Researcher: The target is a bacterial DUF4402 domain-containing protein, and the binder is a nanobody.

Target sequence: MKTTVKKFVSGAAATLLLAGVGLGENSYAAPHCQPIGGTVMTNFAVVNASTTLGVVDGDLKGAVAATILNITQGSNGTVVFTVQHHFVTQSGDVILTDVATATSTVVAPGLYAILNYPVHITGGTGRFAGATGDFNNIGAADLSTGRTVFRYSGQVCFAPSD

Starting nanobody: QVQLVESGGGLVQAGGSLRLSCAASGFTFDNSVMGWYRQAPGKEREFVAAIIWLVGVTYYADSVKGRFTISRDNAKNTVYLQMNSLKPEDTAVYYCAVGNFLYARRPEGMDYWGQGTQVTVSS

The predicted pose of the binder on its target:
């Protein structure tokens, strides 16, 4: 979005944003941050012991592949998964994220509750070039069937458009 | 030191059943997979079944799916292989092993091995 310089300088309907100054605040427009949310449904270990595949619905609609890097004991009887994600949106844009951790608690044999699964967005391609953000995932995994369902919520900040 | 003690092998007729046990000690279970691998005379050691210790996720070779069941007993640190509908081609030395879950299907990726137990299936 181009910055409307007229609003700062004159307050009148001016065409200064078209002046082609090319300098000014338009080059430094603030990131656009917006809330995000939706659902993720995955199939744990469908391809192999470390690969989880899923569909993402809602604001980040597309597909995800997740690679499990570590499975470790956590505190208070939790099991912690270290996960690397590959997100591709329905338009074909890549979303890049840091390696994340998912903390799970056994609630019944083969059934895990996950309430702390933050994911940090570090960039991407297309719309997500230069993007940052954070979202948390809350849900359950039924490891006897390999099915998981999460709700995600958080925020993404898109790089300023030029 | 990691120790793996196998038991339960023997001679059984085709169509019969056998249960193998593997008691484990001396390692942490982080990233751990325990499994069963077998070697018939003149053949390479091959994957049979595995279980990721902390989460209980199981994997099977195609040749044993529906006939063999791997399970664990956390209190005894023991892994079991229930073998049903046995066939002469299941005849082999069966080894228990522990390794990293990333290599569950590959004998070369296992870090510790048991002594092996013979299973012989007569026709």
């Amino acid at each position: 979005m181009k910055t409307t310089v007229k609003k700062f300088v004159s307050g009148a309907a001016a065409t200064l944003l078209l002046a082609g100054v090319g300098l000014g605040e338009n080059s430094y427009a603030a990131p656009h941050c917006q809330p995000i949310g939706g659902t993720v449904m995955t199939n744990f270990a469908v391809v192999n012991a470390s690969t989880t595949l899923g569909v993402v619905d809602g604001d980040l609609k597309g597909a995800v592949a997740a690679t499990i890097l570590n499975i470790t004991q956590g505190s208070n009887g939790t099991v912690v998964f270290t996960v690397q994600h590959h997100f591709v949106t329905q338009s074909g844009d890549v979303i890049l994220t840091d390696v994340a951790t998912a903390t799970s608690t056994v609630v019944a044999p083969g059934l895990y509750a996950i309430l702390n699964y933050p994911v940090h967005i570090t960039g991407g391609t297309g719309r997500f070039a230069g993007a940052t953000g954070d979202f948390n995932n809350i849900g359950a995994a039924d490891l006897s069937t390999g099915r998981t369902v999460f709700r995600y919520s958080g925020q993404v900040c898109f790089a300023p458009s030029d | 030191q990691v120790q793996l003690v196998e038991s339960g092998g023997g001679l059984v007729q085709a169509g019969g059943s056998l249960r193998l046990s593997c008691a484990a000690s001396g390692f942490t279970f982080d990233n751990s997979v325990m499994g069963w691998y077998r070697q018939a005379p003149g053949k390479e050691r091959e994957f049979v079944a595995a279980i990721i210790w902390l989460v209980g996720v199981t994997y099977y070779a195609d040749s044993v799916k529906g006939r063999f069941t791997i399970s664990r007993d956390n209190a005894k640190n023991t892994v079991y292989l229930q073998m049903n509908s046995l066939k002469p081609e299941d005849t082999a030395v069966y080894y228990c092993a522990v390794g990293n879950f990333l290599y569950a299907r590959r004998p070369e990726g296992m870090d510790y091995w048991g002594q092996g137990t013979q299973v012989t299936v007569s026709s």

Numbering each chain sequentially, how does this design sit?

Modeller: All three CDR loops take part. In CDR1, D30 rests against target T72 and hydrogen-bonds to the backbone of target Q73, while N31 hydrogen-bonds to target N70 and the I71 backbone. In CDR2, L54 lies along target I71 to Q73, V55 meets target F81 and L143, V57 also meets L143, and Y59 touches target A49. In CDR3, F101 covers target S50 and I68 to I71. These structures and all changes in binding are computed, with no measurement to confirm them.

Researcher: What does N31L/L54H do to the starting design?

Modeller: The predicted effect is strongly negative, and the variant has no reliable pose. Leucine cannot make the side-chain hydrogen bonds that asparagine offers target N70 and I71, and histidine puts a polar ring beside the hydrophobic I71. Either mutation could be responsible.

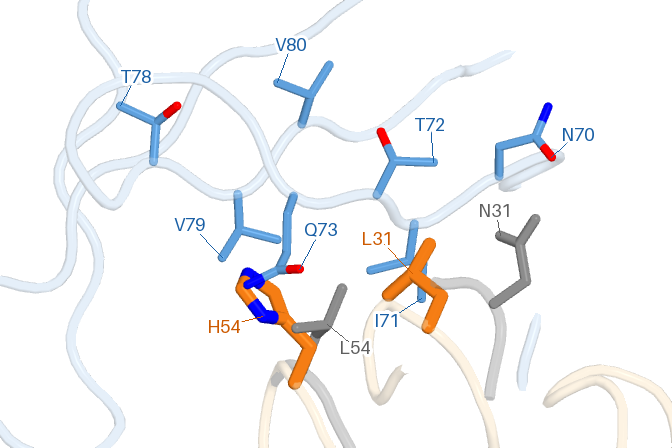
N31L/L54H laid onto the earlier pose, with old side chains gray, new ones orange and target residues, including N70 to Q73, blue. In every panel, a dashed line is a polar contact in that particular model; the description keeps to bonds found in a majority of the models.

Researcher: And D30S/L54I?

Modeller: It is far inferior to the start by the score, and cannot be placed with confidence. Serine may be too short to reach the backbone of target Q73, while isoleucine, branching nearer the main chain, may fit that strand less well than leucine.

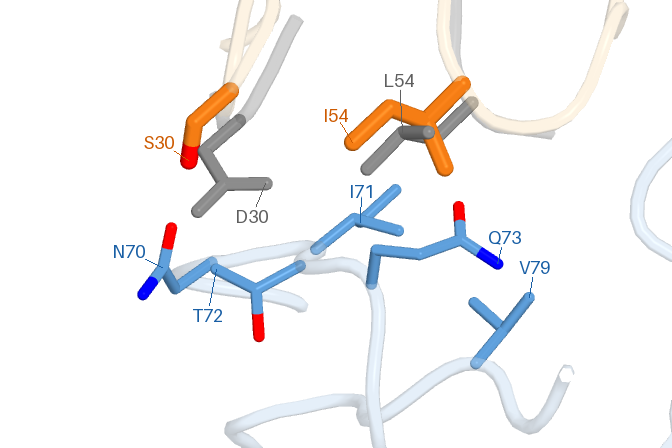
D30S/L54I beside target N70 to Q73 and V79.

Researcher: What about D30E alone?

Modeller: The modelled interaction gets weaker, so the start remains the running best. Glutamate keeps the charge, the contact with target T72 and the hydrogen bond to the Q73 backbone. The contacts do not explain the drop, though a longer side chain may cost more to hold still.

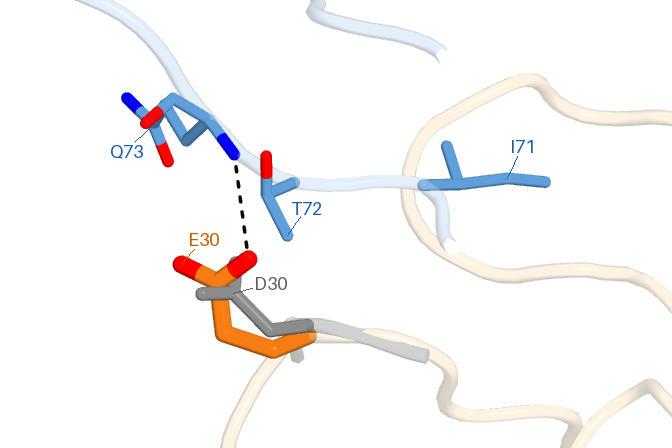
D30E beside target I71, T72 and Q73.

Researcher: How does V57W, in CDR2, fare?

Modeller: It is expected to be a stronger binder, and becomes the running best. Valine reaches only target L143, whereas tryptophan also meets target F44. Its broad indole ring probably covers hydrophobic surface that valine leaves open. As the only mutation in this trial, it can take the credit.

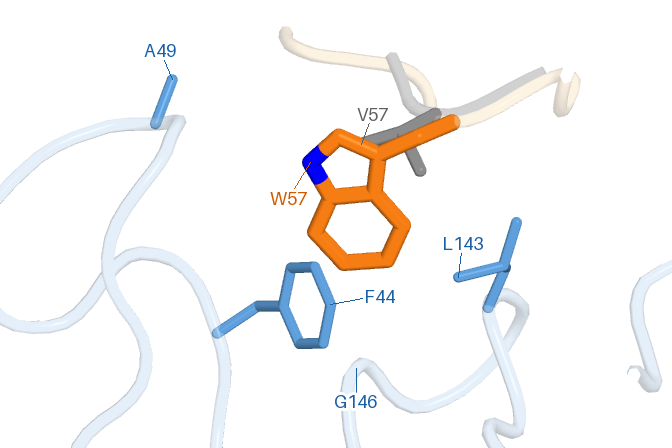
V57W with target F44, A49, L143 and G146.

Researcher: From there, what happens with D30Y/W57D/F101E/L102V?

Modeller: The modelled interaction gets much weaker, and no dependable pose emerges. Binder W57 and F101 both trade rings for carboxylates, which would probably be costly to bury against target F44, L143, I68 and I71. The trial also replaces the hydrogen-bonding D30 and the lightly engaged L102, so no single cause can be assigned.

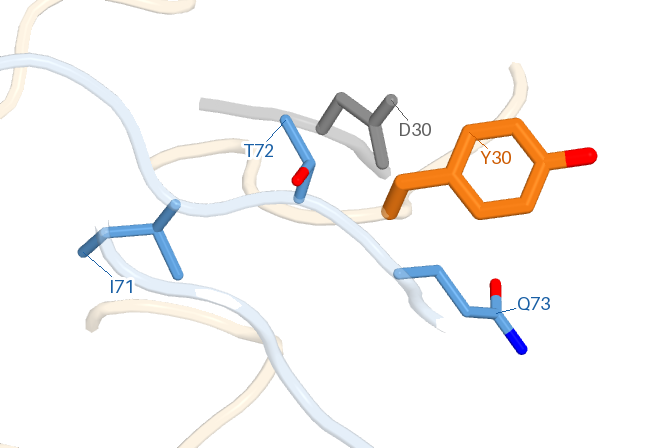
D30Y laid onto the earlier pose, near target I71, T72 and Q73.

Researcher: And D30I/N31S/F101I/L102V?

Modeller: The predicted effect is strongly negative here too, with no trustworthy placement. The mutations alter both CDR1 side chains that hydrogen-bond to target N70 to Q73, and remove the CDR3 ring beside them. Keeping binder position 101 hydrophobic is not enough in this combination.

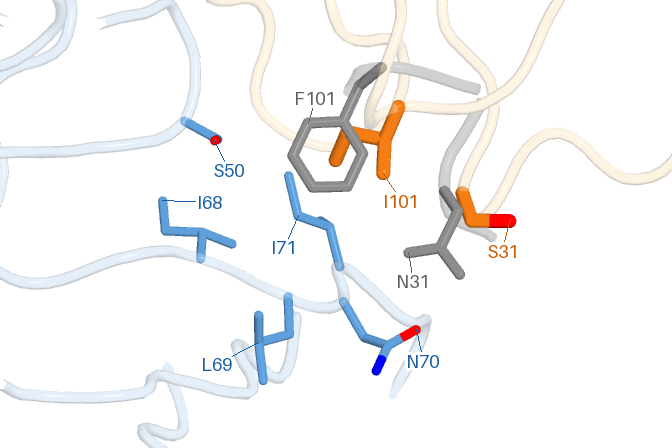
F101I and N31S laid onto the earlier pose, with target S50 and I68 to I71.

Researcher: What does F101V do by itself?

Modeller: It is expected to be a much weaker binder, and its pose is uncertain. Phenylalanine spans target S50 and I68 to I71. Valine is also hydrophobic, but presumably too small to cover that stretch. Losing the ring could therefore also contribute to the previous two outcomes.

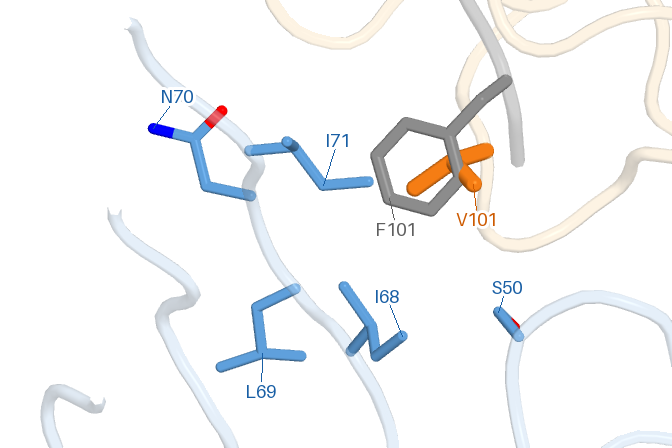
F101V with target S50 and I68 to I71.

Researcher: How about V55I/L102Q?

Modeller: That is superior by the score, and both mutations join W57 in the running best. Beforehand, binder V55 touches target V79, F81, Y112 and L143. Isoleucine exchanges V79 for target I71 and gives up a backbone hydrogen bond to Y112. Binder L102 only grazes target S50, I68 and L69, whereas glutamine hydrogen-bonds to the I68 backbone. Binder W57 also gains target A45. The benefit may come from a better-filled hydrophobic patch, the new hydrogen bond, or both.

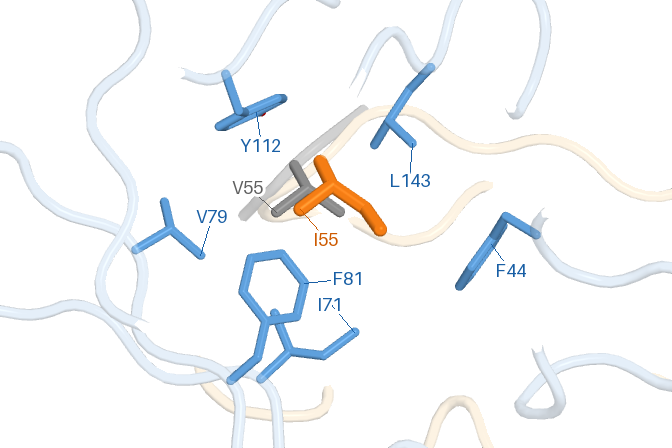
V55I among target F44, I71, V79, F81, Y112 and L143.

Researcher: What comes of F29S/M34I/Q102R/G109D?

Modeller: The predicted effect is positive, and all four are carried forward. Arginine loses glutamine's hydrogen bond but lies against target S50 and L69, where its long chain may supply packing while its charge stays near solvent. Binder F29 only brushes target Q73, and S29, I34 and D109 make no lasting target contact. Binder Y59 also loses a hydrogen bond to the backbone of target A49. Arginine is the visible candidate, but the other mutations could matter through loop shape.

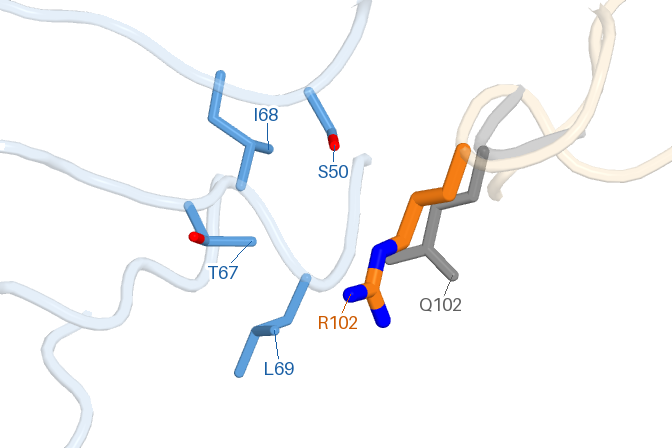
Q102R beside target S50, T67, I68 and L69.

Researcher: What about I52P/R102T on that design?

Modeller: It is inferior by the score and is not kept. Binder I52 sits against target I71, which proline hardly reaches. Threonine merely skims target S50, where arginine covers S50 and L69. Elsewhere, binder L54 gains target V79, and W57 exchanges target G146 for I68. Those gains apparently fail to offset the thinner packing, and proline may also strain CDR2.

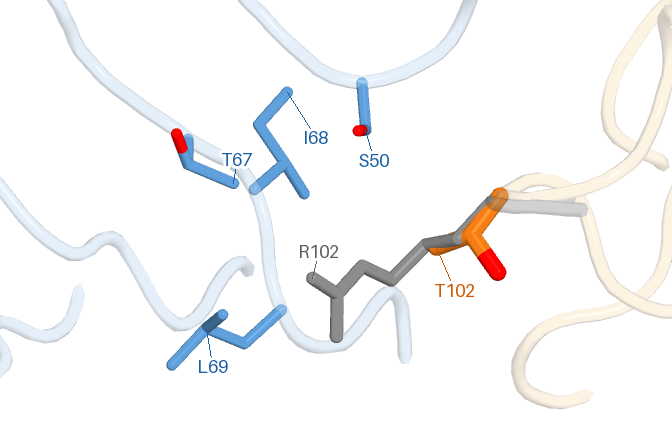
R102T beside target S50, T67, I68 and L69.

Researcher: And Y59T/F101L?

Modeller: The modelled interaction gets much weaker. Threonine still touches target A49, but leucine keeps only target I68 and I71, losing S50 and N70. Binder W57 also loses target A45, and R102 loses target S50. This agrees with F101V in suggesting that the ring's breadth matters, although Y59T may contribute.

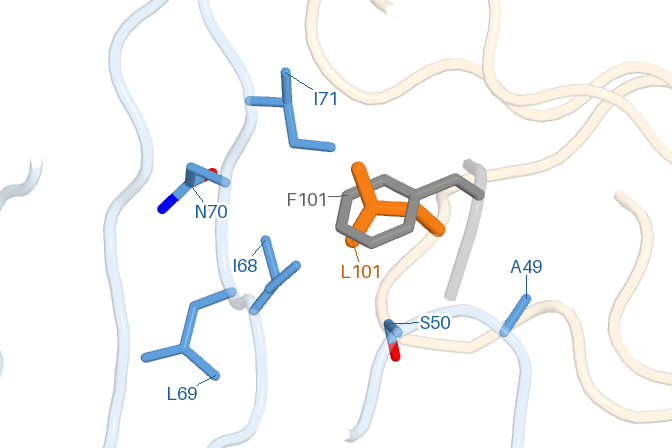
F101L with target A49, S50 and I68 to I71.

Researcher: How does L54W/Y59F compare with the running best?

Modeller: It is far inferior by the score. Phenylalanine keeps target A49, and tryptophan adds target V79 to leucine's contacts. However, binder D30 loses its hydrogen bond to target Q73, N31 loses its backbone pairing with target I71, and I52 comes away from I71 too. The bulky ring may lever its neighbours off the strand, costing more than the added contact brings.

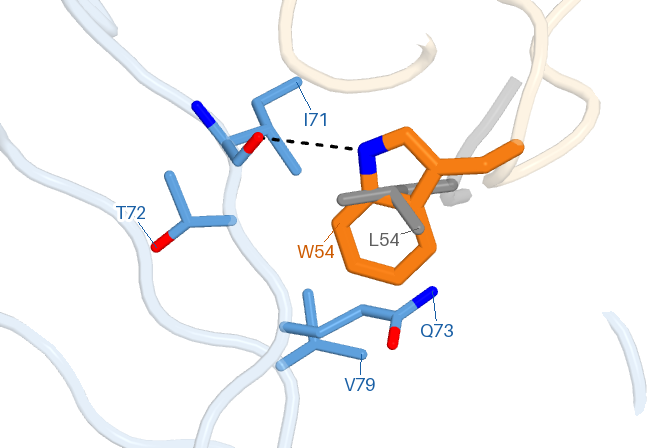
L54W with target I71, T72, Q73 and V79.

Researcher: What is the outcome for D30Y/I55M?

Modeller: A much weaker binder is expected, and the pose shifts. Tyrosine touches target I71, Q73 and V79 without aspartate's hydrogen bond. Methionine keeps target L143 but leaves I71 and F81 for A49, which binder I52 and W57 now also meet. Binder N31 loses its packing against target N70 and its backbone pairing with I71, and I52 loses I71 as well. Either mutation might unsettle the alignment along that strand.

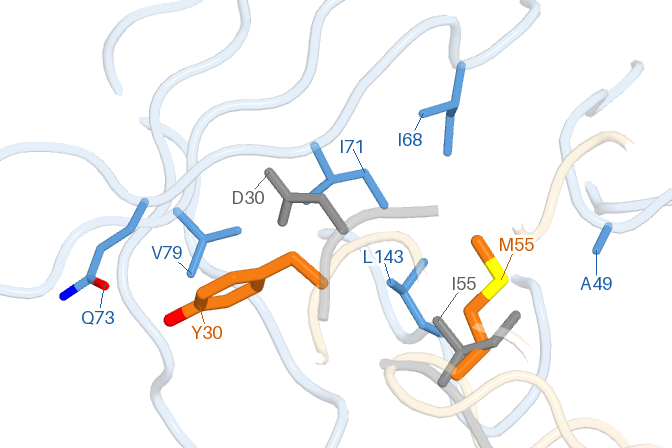
D30Y/I55M with the old binder laid onto the new pose, among target A49, I71, Q73, V79 and L143.

Researcher: And I52L/L54I/I55L/Y59W, all in CDR2?

Modeller: The predicted effect is strongly negative. L52 keeps target I71, I54 adds target V79, and L55 adds target V79 and Y112, with a backbone hydrogen bond to the latter. Against that, W59 no longer holds target A49, and W57 loses target G146. These contacts do not readily explain so large a drop.

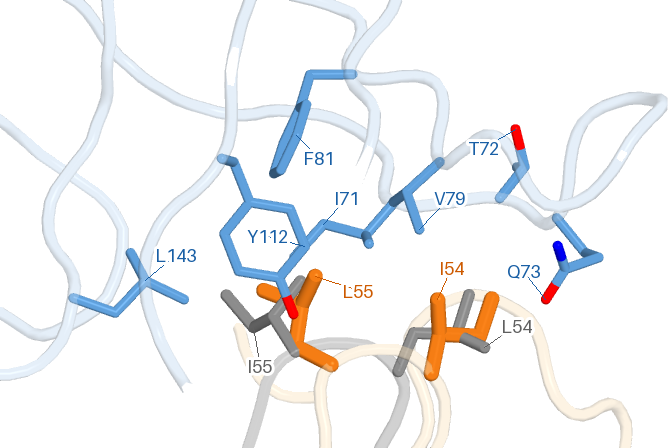
I55L and L54I among target I71 to Q73, V79, F81, Y112 and L143.

Researcher: What does I55N/R102Y do?

Modeller: The modelled interaction gets much weaker, leaving no credible pose. Asparagine would put a polar amide among target I71, F81 and L143, probably shedding water without finding hydrogen-bond partners. Tyrosine may also fit target S50 and L69 less well than the flexible arginine. The trial cannot separate the two.

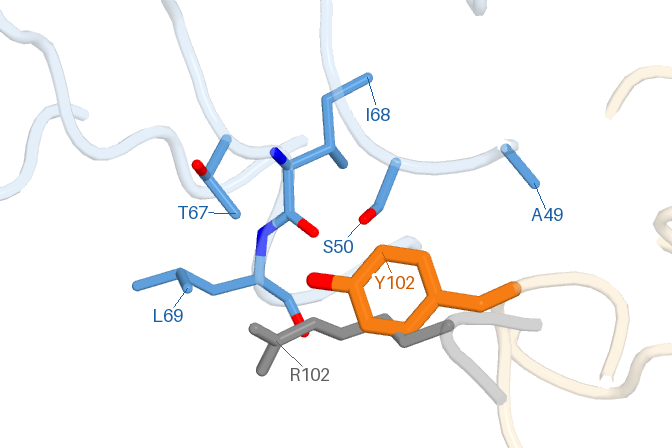
R102Y laid onto the earlier pose, near target A49, S50 and T67 to L69.

Researcher: Which design is best overall?

Modeller: The one carrying F29S/M34I/V55I/V57W/L102R/G109D. It is far superior to the start by the score, and its interface is predicted with confidence.

Final nanobody: QVQLVESGGGLVQAGGSLRLSCAASGFTSDNSVIGWYRQAPGKEREFVAAIIWLIGWTYYADSVKGRFTISRDNAKNTVYLQMNSLKPEDTAVYYCAVGNFRYARRPEDMDYWGQGTQVTVSS

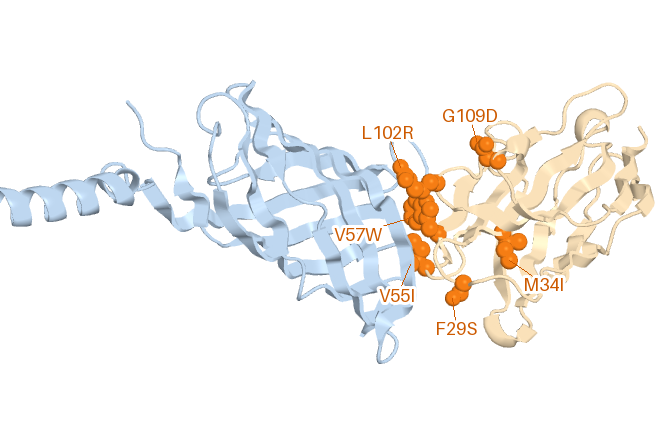
The whole final complex, with the target pale blue, the binder pale orange and side chains that differ from the start as orange spheres.

Researcher: So what does this target want from a binder?

Modeller: The predictions favor hydrogen bonds along the target's N70 to Q73 strand, flanked by close hydrophobic packing. Binder D30 and N31 supply those bonds with short polar side chains, and even glutamate at 30 is inferior. Binder I52 and L54 provide aliphatic packing around target I71, and position 101 does best with the broad phenylalanine ring.

On the neighbouring hydrophobic surface, the clearest predicted gain is tryptophan at binder 57, spanning target F44 and L143. Isoleucine at 55 against target I71, F81 and L143, tyrosine at 59 against target A49, and arginine at 102 against target S50 and L69 are also favored, though that evidence comes only from combined mutations.

The predictions argue against shrinking F101 and, less directly, against polar or charged side chains at 55 and 57 or extra bulk at 30 and 54. Added contacts do not appear to pay when they come at the expense of the CDR1 hydrogen bonds.